# Side-chain substitutions in a minibinder against a 2'-5' RNA ligase family protein

The target, a 2'-5' RNA ligase family protein from Paenibacillaceae: MYGVVLHFDSETNHKINNLWGELNEEGISSYANEIENRKPHLTIADYSDLEESSFKNRFCEYYDSTPRLCLTFSMLGTFIKSGALFLSPNPTMELLELHFNHHHHFKEYNVFSNSTYNPEKWIPHCTIANRLSDQRLLEALQYSTKRLERIQAEVQEISLIKLQYKDNKRVVETILSKELT

The starting minibinder, 75 residues long: MERLSPDRERFFKLVFRAMVRIAAQLKEYLGGNMSFFDDDFENLFLEIESKDDLTIEQVRELLDKFDEIVERFNR

Structure prediction before any mutation:
């Protein structure tokens, strides 16, 4: 399984990693530890399968001169049925266009794409916790509300990642990364 | 004055609608009445739905209104 993800500036990553760690220490959520090498991110697409060679070449060419963009995370949100807590970015023209244009340019790969990340269903989010019980979700929300202030993030990198199993553990592998300008 | 394509306009409206629902979810999860919390977002949602043939500038203005509403709640 592959993802196309946005990564943030180091200060934003630090804040999110700290929250992940604090939730783990409190016994509320182990989200960051469920998958090795998990980094703070915002997913714009995922694919159940890909021909890596052709996709990587198109990815490199397409994102070669993409400008950085700013995101403001001012809100927490929940996906109640999945037990998820997330940072919700304020929508911007630049973020919405990045997502729309990605799916337009890579439309031939959409046969493998998860419909949740398609333009008609996408809800932009940065996950704090997932698959929590109702009680743990409330605890995670209460904790996160106390610990987080508004985050002014800069998206500095777009990556193609792959979820793999190594030694009976799930691991995130970065297949390709483009630094934005 | 550039008009969005129909596909882009539909996409932006769907994302705005989703963002309004996310903003309201906390009240529903806590079992509260959402009418007061929804006024600012409900008015923005109705404004978005009332417009056709949006321009890029009009979408930026609507996004700015979203930011203004969120800023007021964060004060």
């Amino acid at each position: 399984m592959y993802g196309v993800v946005l990564h943030f500036d180091s200060e934003t990553n630090h804040k999110i990693n700290n929250l992940w760690g604090e939730l783990n220490e409190e016994g509320i959520s182990s989200y960051a530890n469920e998958i090795e090498n998990r980094k703070p991110h915002l997913t714009i697409a995922d694919y159940s399968d890909l021909e890596e060679s052709s996709f990587k070449n198109r990815f490199c060419e397409y994102y070669d001169s993409t400008p950085r963009l700013c995101l403001t995370f001012s809100m927490l949100g929940t996906f109640i049925k999945s037990g998820a807590l997330f940072l919700s970015p304020n929508p911007t023209m630049e973020l919405l266009e990045l997502h729309f244009n990605h799916h337009h340019h890579f439309k031939e790969y959409n046969v493998f794409s998860n419909s949740t990340y398609n333009p008609e269903k996408w809800i932009p989010h940065c996950t704090i916790a997932n698959r929590l019980s109702d009680q743990r979700l409330l605890e995670a929300l209460q904790y996160s509300t106390k610990r987080l202030e508004r985050i002014q993030a800069e998206v500095q990198e777009i990556s193609l990642i792959k979820l793999q199993y190594k030694d009976n553990k799930r691991v995130v592998e970065t297949i390709l990364s483009k630094e934005l300008t | 004055m550039e008009r969005l394509s129909p596909d882009r306009e539909r996409f932006f409206k769907l994302v705005f609608r989703a963002m309004v629902r996310i903003a309201a979810q906390l009240k529903e999860y806590l079992g509260g009445n959402m009418s007061f919390f929804d006024d600012d977002f409900e008015n923005l949602f109705l404004e978005i739905e009332s417009k056709d043939d949006l321009t890029i500038e009009q979408v930026r203005e609507l996004l700015d209104k979203f930011d203004e509403i969120v800023e007021r709640f964060n004060r």

The binder's first helix lies along a largely hydrophobic target surface running from Phe100 and Leu96 past Pro91 to Phe86 and Leu141. Its third helix covers target Met75, Pro91 and Met93. Every structure and outcome here comes from computation, with no affinity measured.

Substituted positions always belong to the binder, and their contact partners to the target. Each trial is compared with the working design, the best so far.

## Trial 1: Leu14 to asparagine, Met19 to alanine

The first helix takes asparagine in place of Leu14, which rests against target Glu120, and alanine in place of Met19, which touches Pro91 and Pro124.

Predicted affinity increases, and both substitutions enter the working design. Asn14 hydrogen-bonds to the Glu120 backbone, while Ala19 keeps only Pro91. An amide plausibly suits that polar loop better than leucine, though neither change is tested alone.

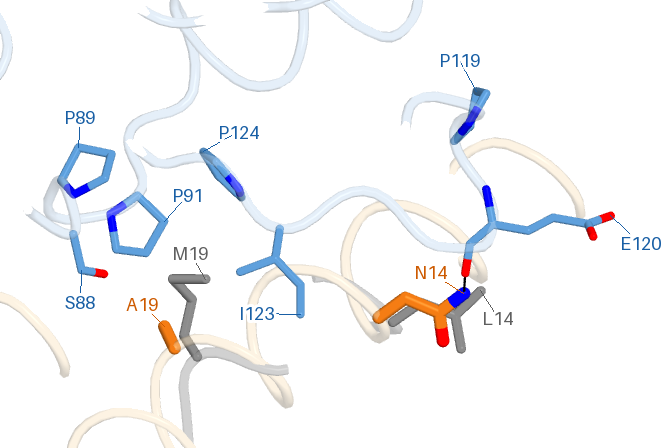
Asn14 and Ala19 near target Glu120, Pro91 and Pro124, with old side chains gray, new ones orange and target residues blue. Here and below, any dashes link polar atoms that lie close in one sampled model; the text goes by what most predictions agree on, which may be fewer bonds.

## Trial 2: Arg8 to glutamate

Next comes glutamate in place of Arg8, a first-helix residue that pairs with target Glu97, lies against Phe100 and hydrogen-bonds to Asn101.

This is predicted to destabilize the complex, so arginine stays. Glu8 retains only Phe100. Losing both polar contacts and bringing like charges together probably explains the cost.

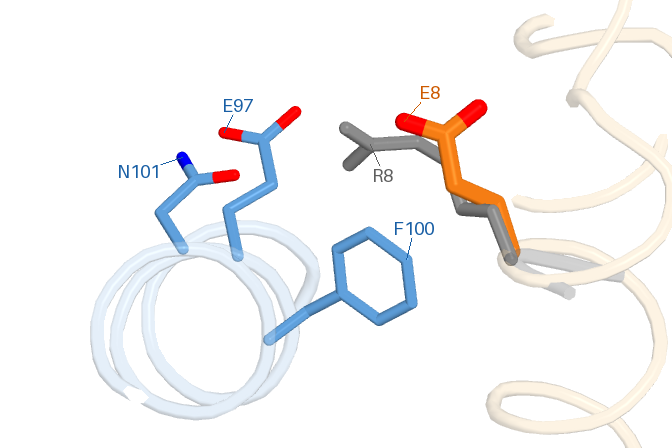
Arg8 to glutamate, beside target Glu97, Phe100 and Asn101.

## Trial 3: Ile22 and Tyr29 to leucine

Further along that helix, leucine goes in place of both Ile22, which contacts target Phe86 and Ser88, and Tyr29, which covers Leu137, Leu138 and Leu141.

Predicted affinity decreases, and the pair is dropped. Leu22 loses Ser88, while Leu29 reaches only Thr78 and Leu141. Poorer packing at either position could be responsible.

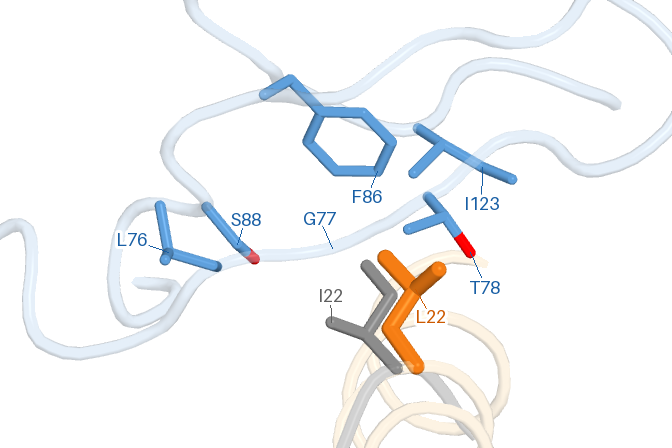
Ile22 to leucine, near target Phe86 and Ser88.

## Trial 4: Phe11 to tyrosine, Val59 to isoleucine

This trial puts tyrosine in place of Phe11, nestled among target Leu96, His99, Phe100, Pro119 and Trp122, and isoleucine in place of third-helix Val59, which touches Met93.

Together they are predicted to destabilize the complex, and neither is kept. Both retain their partners, and Tyr11 adds hydrogen bonds to His99 and the Leu96 backbone. However, binder Asn14 loses its bond to Glu120, so the added bulk may shift the helix.

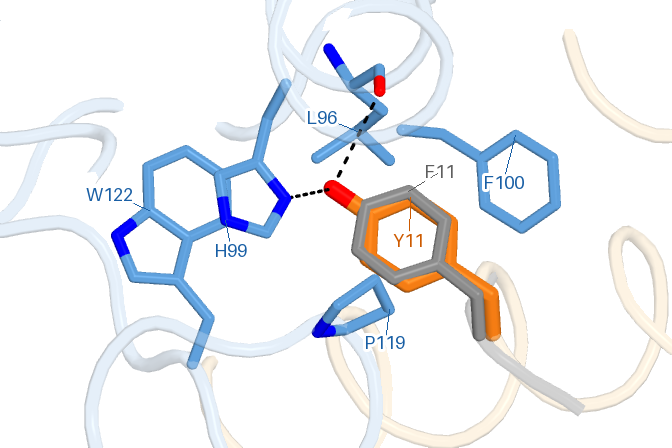
Phe11 to tyrosine, among target Leu96, His99, Phe100, Pro119 and Trp122.

## Trial 5: Ala23 to lysine

Here the first helix gets lysine in place of Ala23, which only grazes target Met75.

Predicted affinity decreases sharply, and alanine remains. The binder can no longer be placed reliably, so there are no new contacts to read. A long, charged side chain may not fit here.

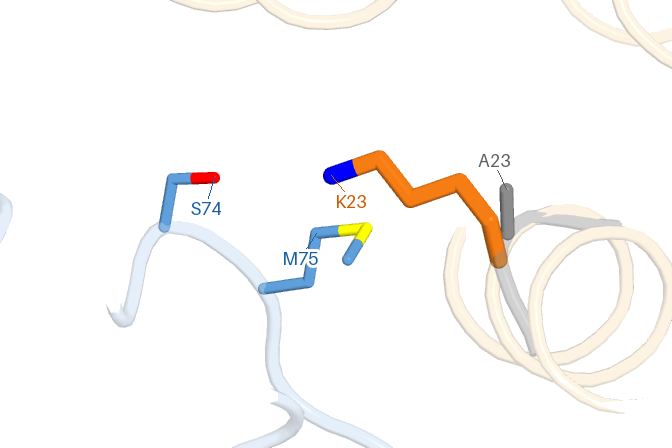
Ala23 to lysine, beside target Ser74 and Met75.

## Trial 6: Phe11 to glutamine

Now glutamine goes in place of Phe11, whose ring sits in the pocket lined by target Leu96, His99, Phe100, Pro119 and Trp122.

The substitution is predicted to stabilize the complex and joins the working design. Gln11 hydrogen-bonds to His99 and the Leu96 backbone while still touching Leu96, Phe100 and Pro119. Binder Arg10 gains a salt bridge to Glu120, although Arg8 loses its bridge to Glu97. Tyrosine forms the same two hydrogen bonds, so glutamine's advantage may lie in making them with less bulk.

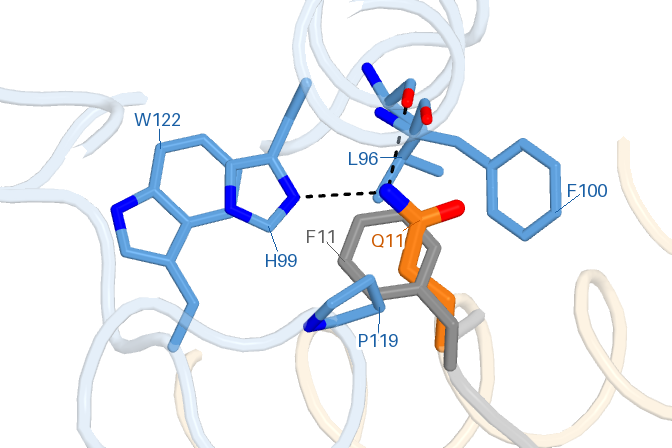
Phe11 to glutamine, with target Leu96, His99, Phe100, Pro119 and Trp122.

## Trial 7: Ile22 to valine

Valine in place of Ile22 shortens the side chain resting on target Phe86 and Ser88.

Predicted affinity decreases, so isoleucine is retained. Val22 holds Phe86 but loses Ser88, suggesting that one carbon matters for reaching both.

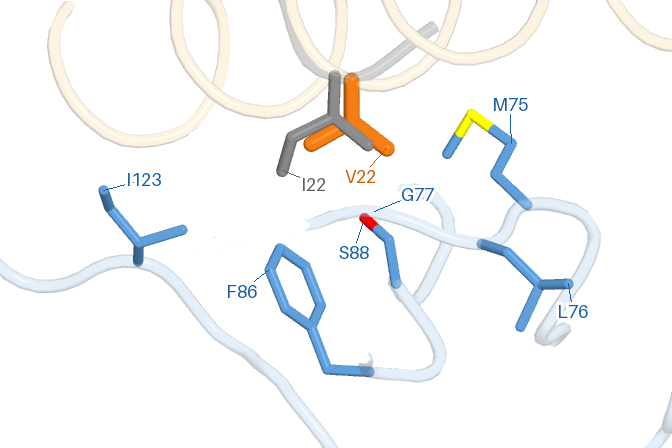
Ile22 to valine, near target Phe86 and Ser88.

## Trial 8: Ile22 to serine

Serine in place of Ile22 brings a small polar group to the same Phe86 and Ser88 patch.

This is predicted to destabilize the complex substantially and is discarded. Ser22 merely brushes Leu76, Gly77, Phe86 and Ser88, probably leaving the surface underpacked.

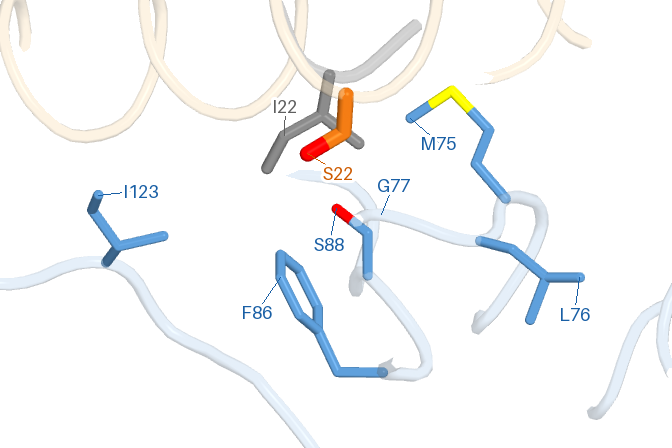
Ile22 to serine, facing target Leu76, Gly77, Phe86 and Ser88.

## Trial 9: Ile22 to alanine

Alanine in place of Ile22 offers a single methyl group where isoleucine meets target Phe86 and Ser88.

Predicted affinity decreases steeply, and Ile22 stays. Ala22 only skims Met75, Leu76, Gly77 and Ser88. Since alanine and serine both fare badly, lost volume seems more important than polarity.

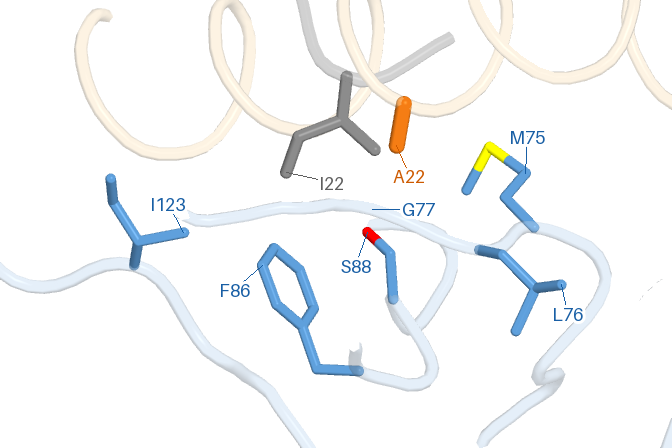
Ile22 to alanine, facing target Met75, Leu76, Gly77 and Ser88.

## Trial 10: Asp7 to glycine

Near the start of the first helix, glycine goes in place of Asp7, which leans on target Phe100.

A large increase in predicted affinity follows, and Gly7 is carried forward. It hardly contacts Phe100, but binder Phe12, Val15 and Ile22 pick up Leu96, Pro91 and Met75, respectively. Removing a carboxylate from an aromatic surface may let the helix settle, though the contacts do not establish the cause.

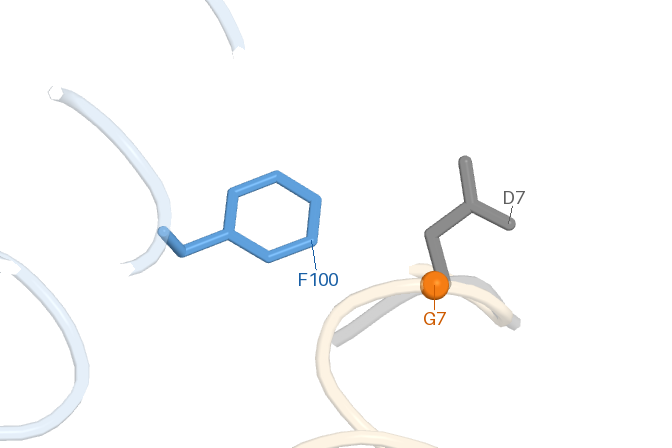
Asp7 to glycine, next to target Phe100.

## Trial 11: Asp40 to glutamate

The second helix receives glutamate in place of Asp40, which has no lasting target contact.

Predicted affinity is essentially unchanged, and the working design stands. Glu40 keeps the charge and likewise finds no partner.

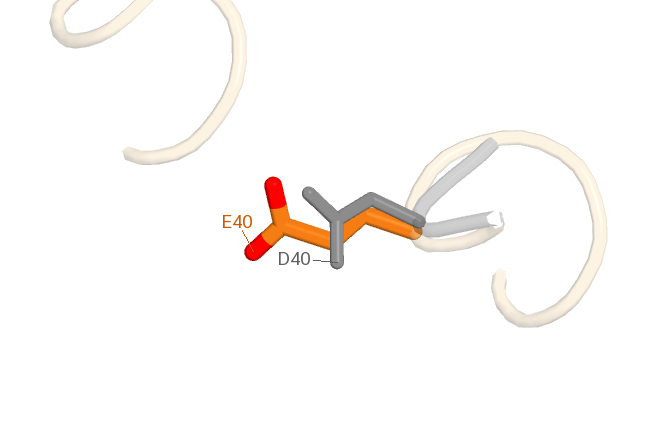
Asp40 to glutamate, with no target residue close enough to draw.

## Trial 12: Phe16 to methionine, Asp64 to alanine

Methionine goes in place of first-helix Phe16, and alanine in place of third-helix Asp64. Neither original residue consistently touches the target.

The complex is predicted to be about as stable, so neither is adopted. Ala64 stays clear of the target. Met16 reaches Pro91, but binder Ile22 loses Met75, possibly offsetting that gain.

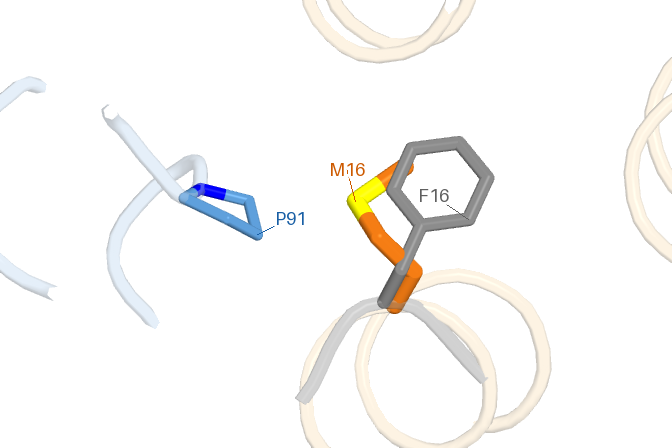
Phe16 to methionine, beside target Pro91.

## Trial 13: Arg10 to methionine, Gln11 to glutamate

This pair is methionine in place of Arg10, salt-bridged to target Glu120, and glutamate in place of Gln11, hydrogen-bonded to His99 and the Leu96 backbone.

Predicted affinity holds roughly steady, and the originals remain. Met10 lies against Pro119 and Glu120, while Glu11 keeps the His99 bond but loses the backbone one. Added packing may compensate for the missing polar contacts.

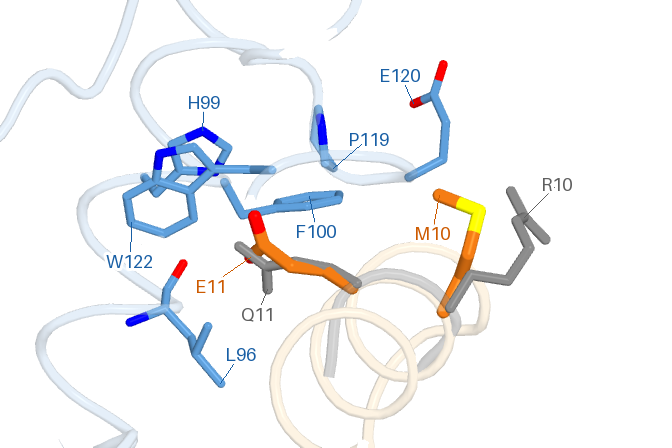
Met10 and Glu11 near target Leu96, His99, Pro119 and Glu120.

## Trial 14: Leu26 to tyrosine

Tyrosine in place of Leu26 enlarges a first-helix side chain that touches target Met75.

No clear change in affinity is predicted, so leucine stays. Tyr26 adds Leu76 and a hydrogen bond to Thr145, but binder Val15, Ile22 and Leu30 each lose a contact. The effects may cancel.

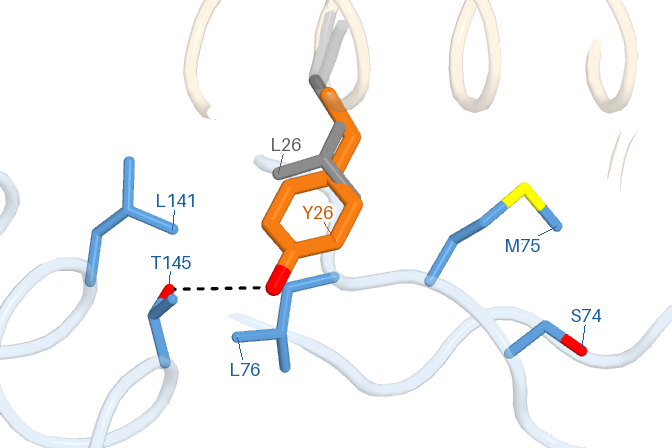
Leu26 to tyrosine, near target Met75, Leu76 and Thr145.

## Trial 15: Leu26 to tyrosine, Asp64 to alanine

Tyrosine in place of Leu26, at target Met75, now accompanies alanine in place of Asp64, which lacks a steady partner.

Predicted affinity is again level, and the pair is not kept. Tyr26 contacts Met75, Leu76 and Leu141 and bonds to Thr145, while Ala64 remains unengaged. Lost packing at binder Val15 and Ile22 suggests a similar trade.

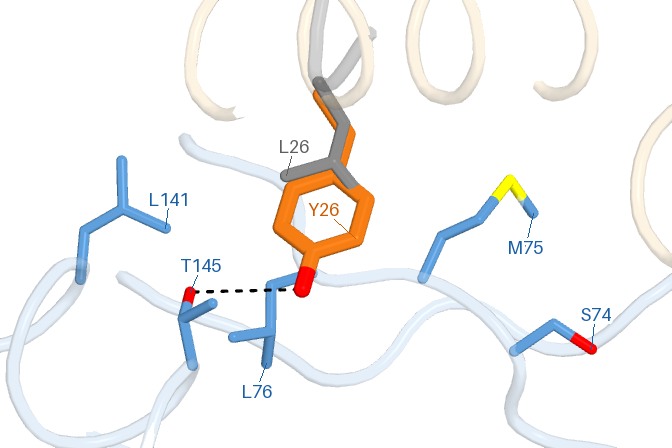
Leu26 to tyrosine, with target Met75, Leu76, Leu141 and Thr145.

## Trial 16: Tyr29 to phenylalanine

Phenylalanine in place of Tyr29 removes the hydroxyl from a ring now resting on target Leu141.

This is predicted to leave stability about the same, and tyrosine is retained. Phe29 contacts Leu138, Leu141 and Gln142, suggesting that the hydroxyl is dispensable.

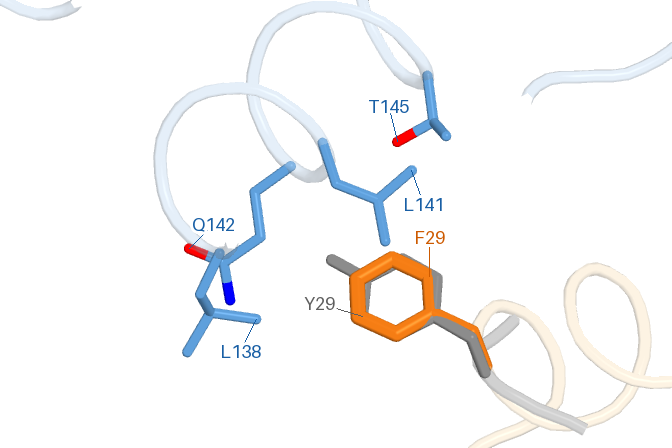
Tyr29 to phenylalanine, near target Leu138, Leu141 and Gln142.

## What this target wants from a binder

The best design comes from trial 10 and carries Gly7, Gln11, Asn14 and Ala19. Its interface is confidently modelled, and its predicted affinity is far above that of the start.

Final sequence: MERLSPGRERQFKNVFRAAVRIAAQLKEYLGGNMSFFDDDFENLFLEIESKDDLTIEQVRELLDKFDEIVERFNR

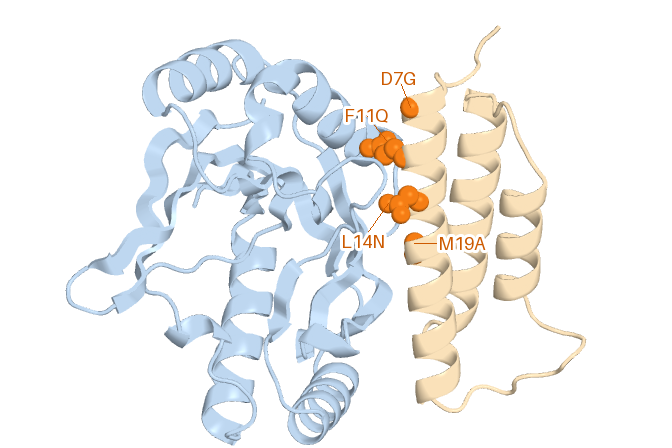
The final complex, with the target pale blue, the binder pale orange and the substituted side chains as orange spheres.

The predictions favor a first helix with polar contacts at one end: Arg8 toward target Asn101, Gln11 toward His99 and the Leu96 backbone, and Asn14 (tested only with Ala19) toward the Glu120 loop. They prefer glycine to aspartate at position 7, beside Phe100.

Further along, they favor close hydrophobic packing, with isoleucine at 22 against target Met75, Phe86 and Ser88, and alanine at 23. Leucine or tyrosine serves at 26, and either aromatic ring tested serves at 29. On the third helix, Val59, Leu63 and Phe66 cover the target's Asn90 to Met93 stretch, while Asp67 bonds to Asn90 and Glu71 pairs with Arg150, although these are largely untested.

The changes to avoid, by these predictions, are glutamate at 8, a smaller side chain at 22 and lysine at 23. Extra contacts at 16, 26 or 29 bring no clear predicted gain.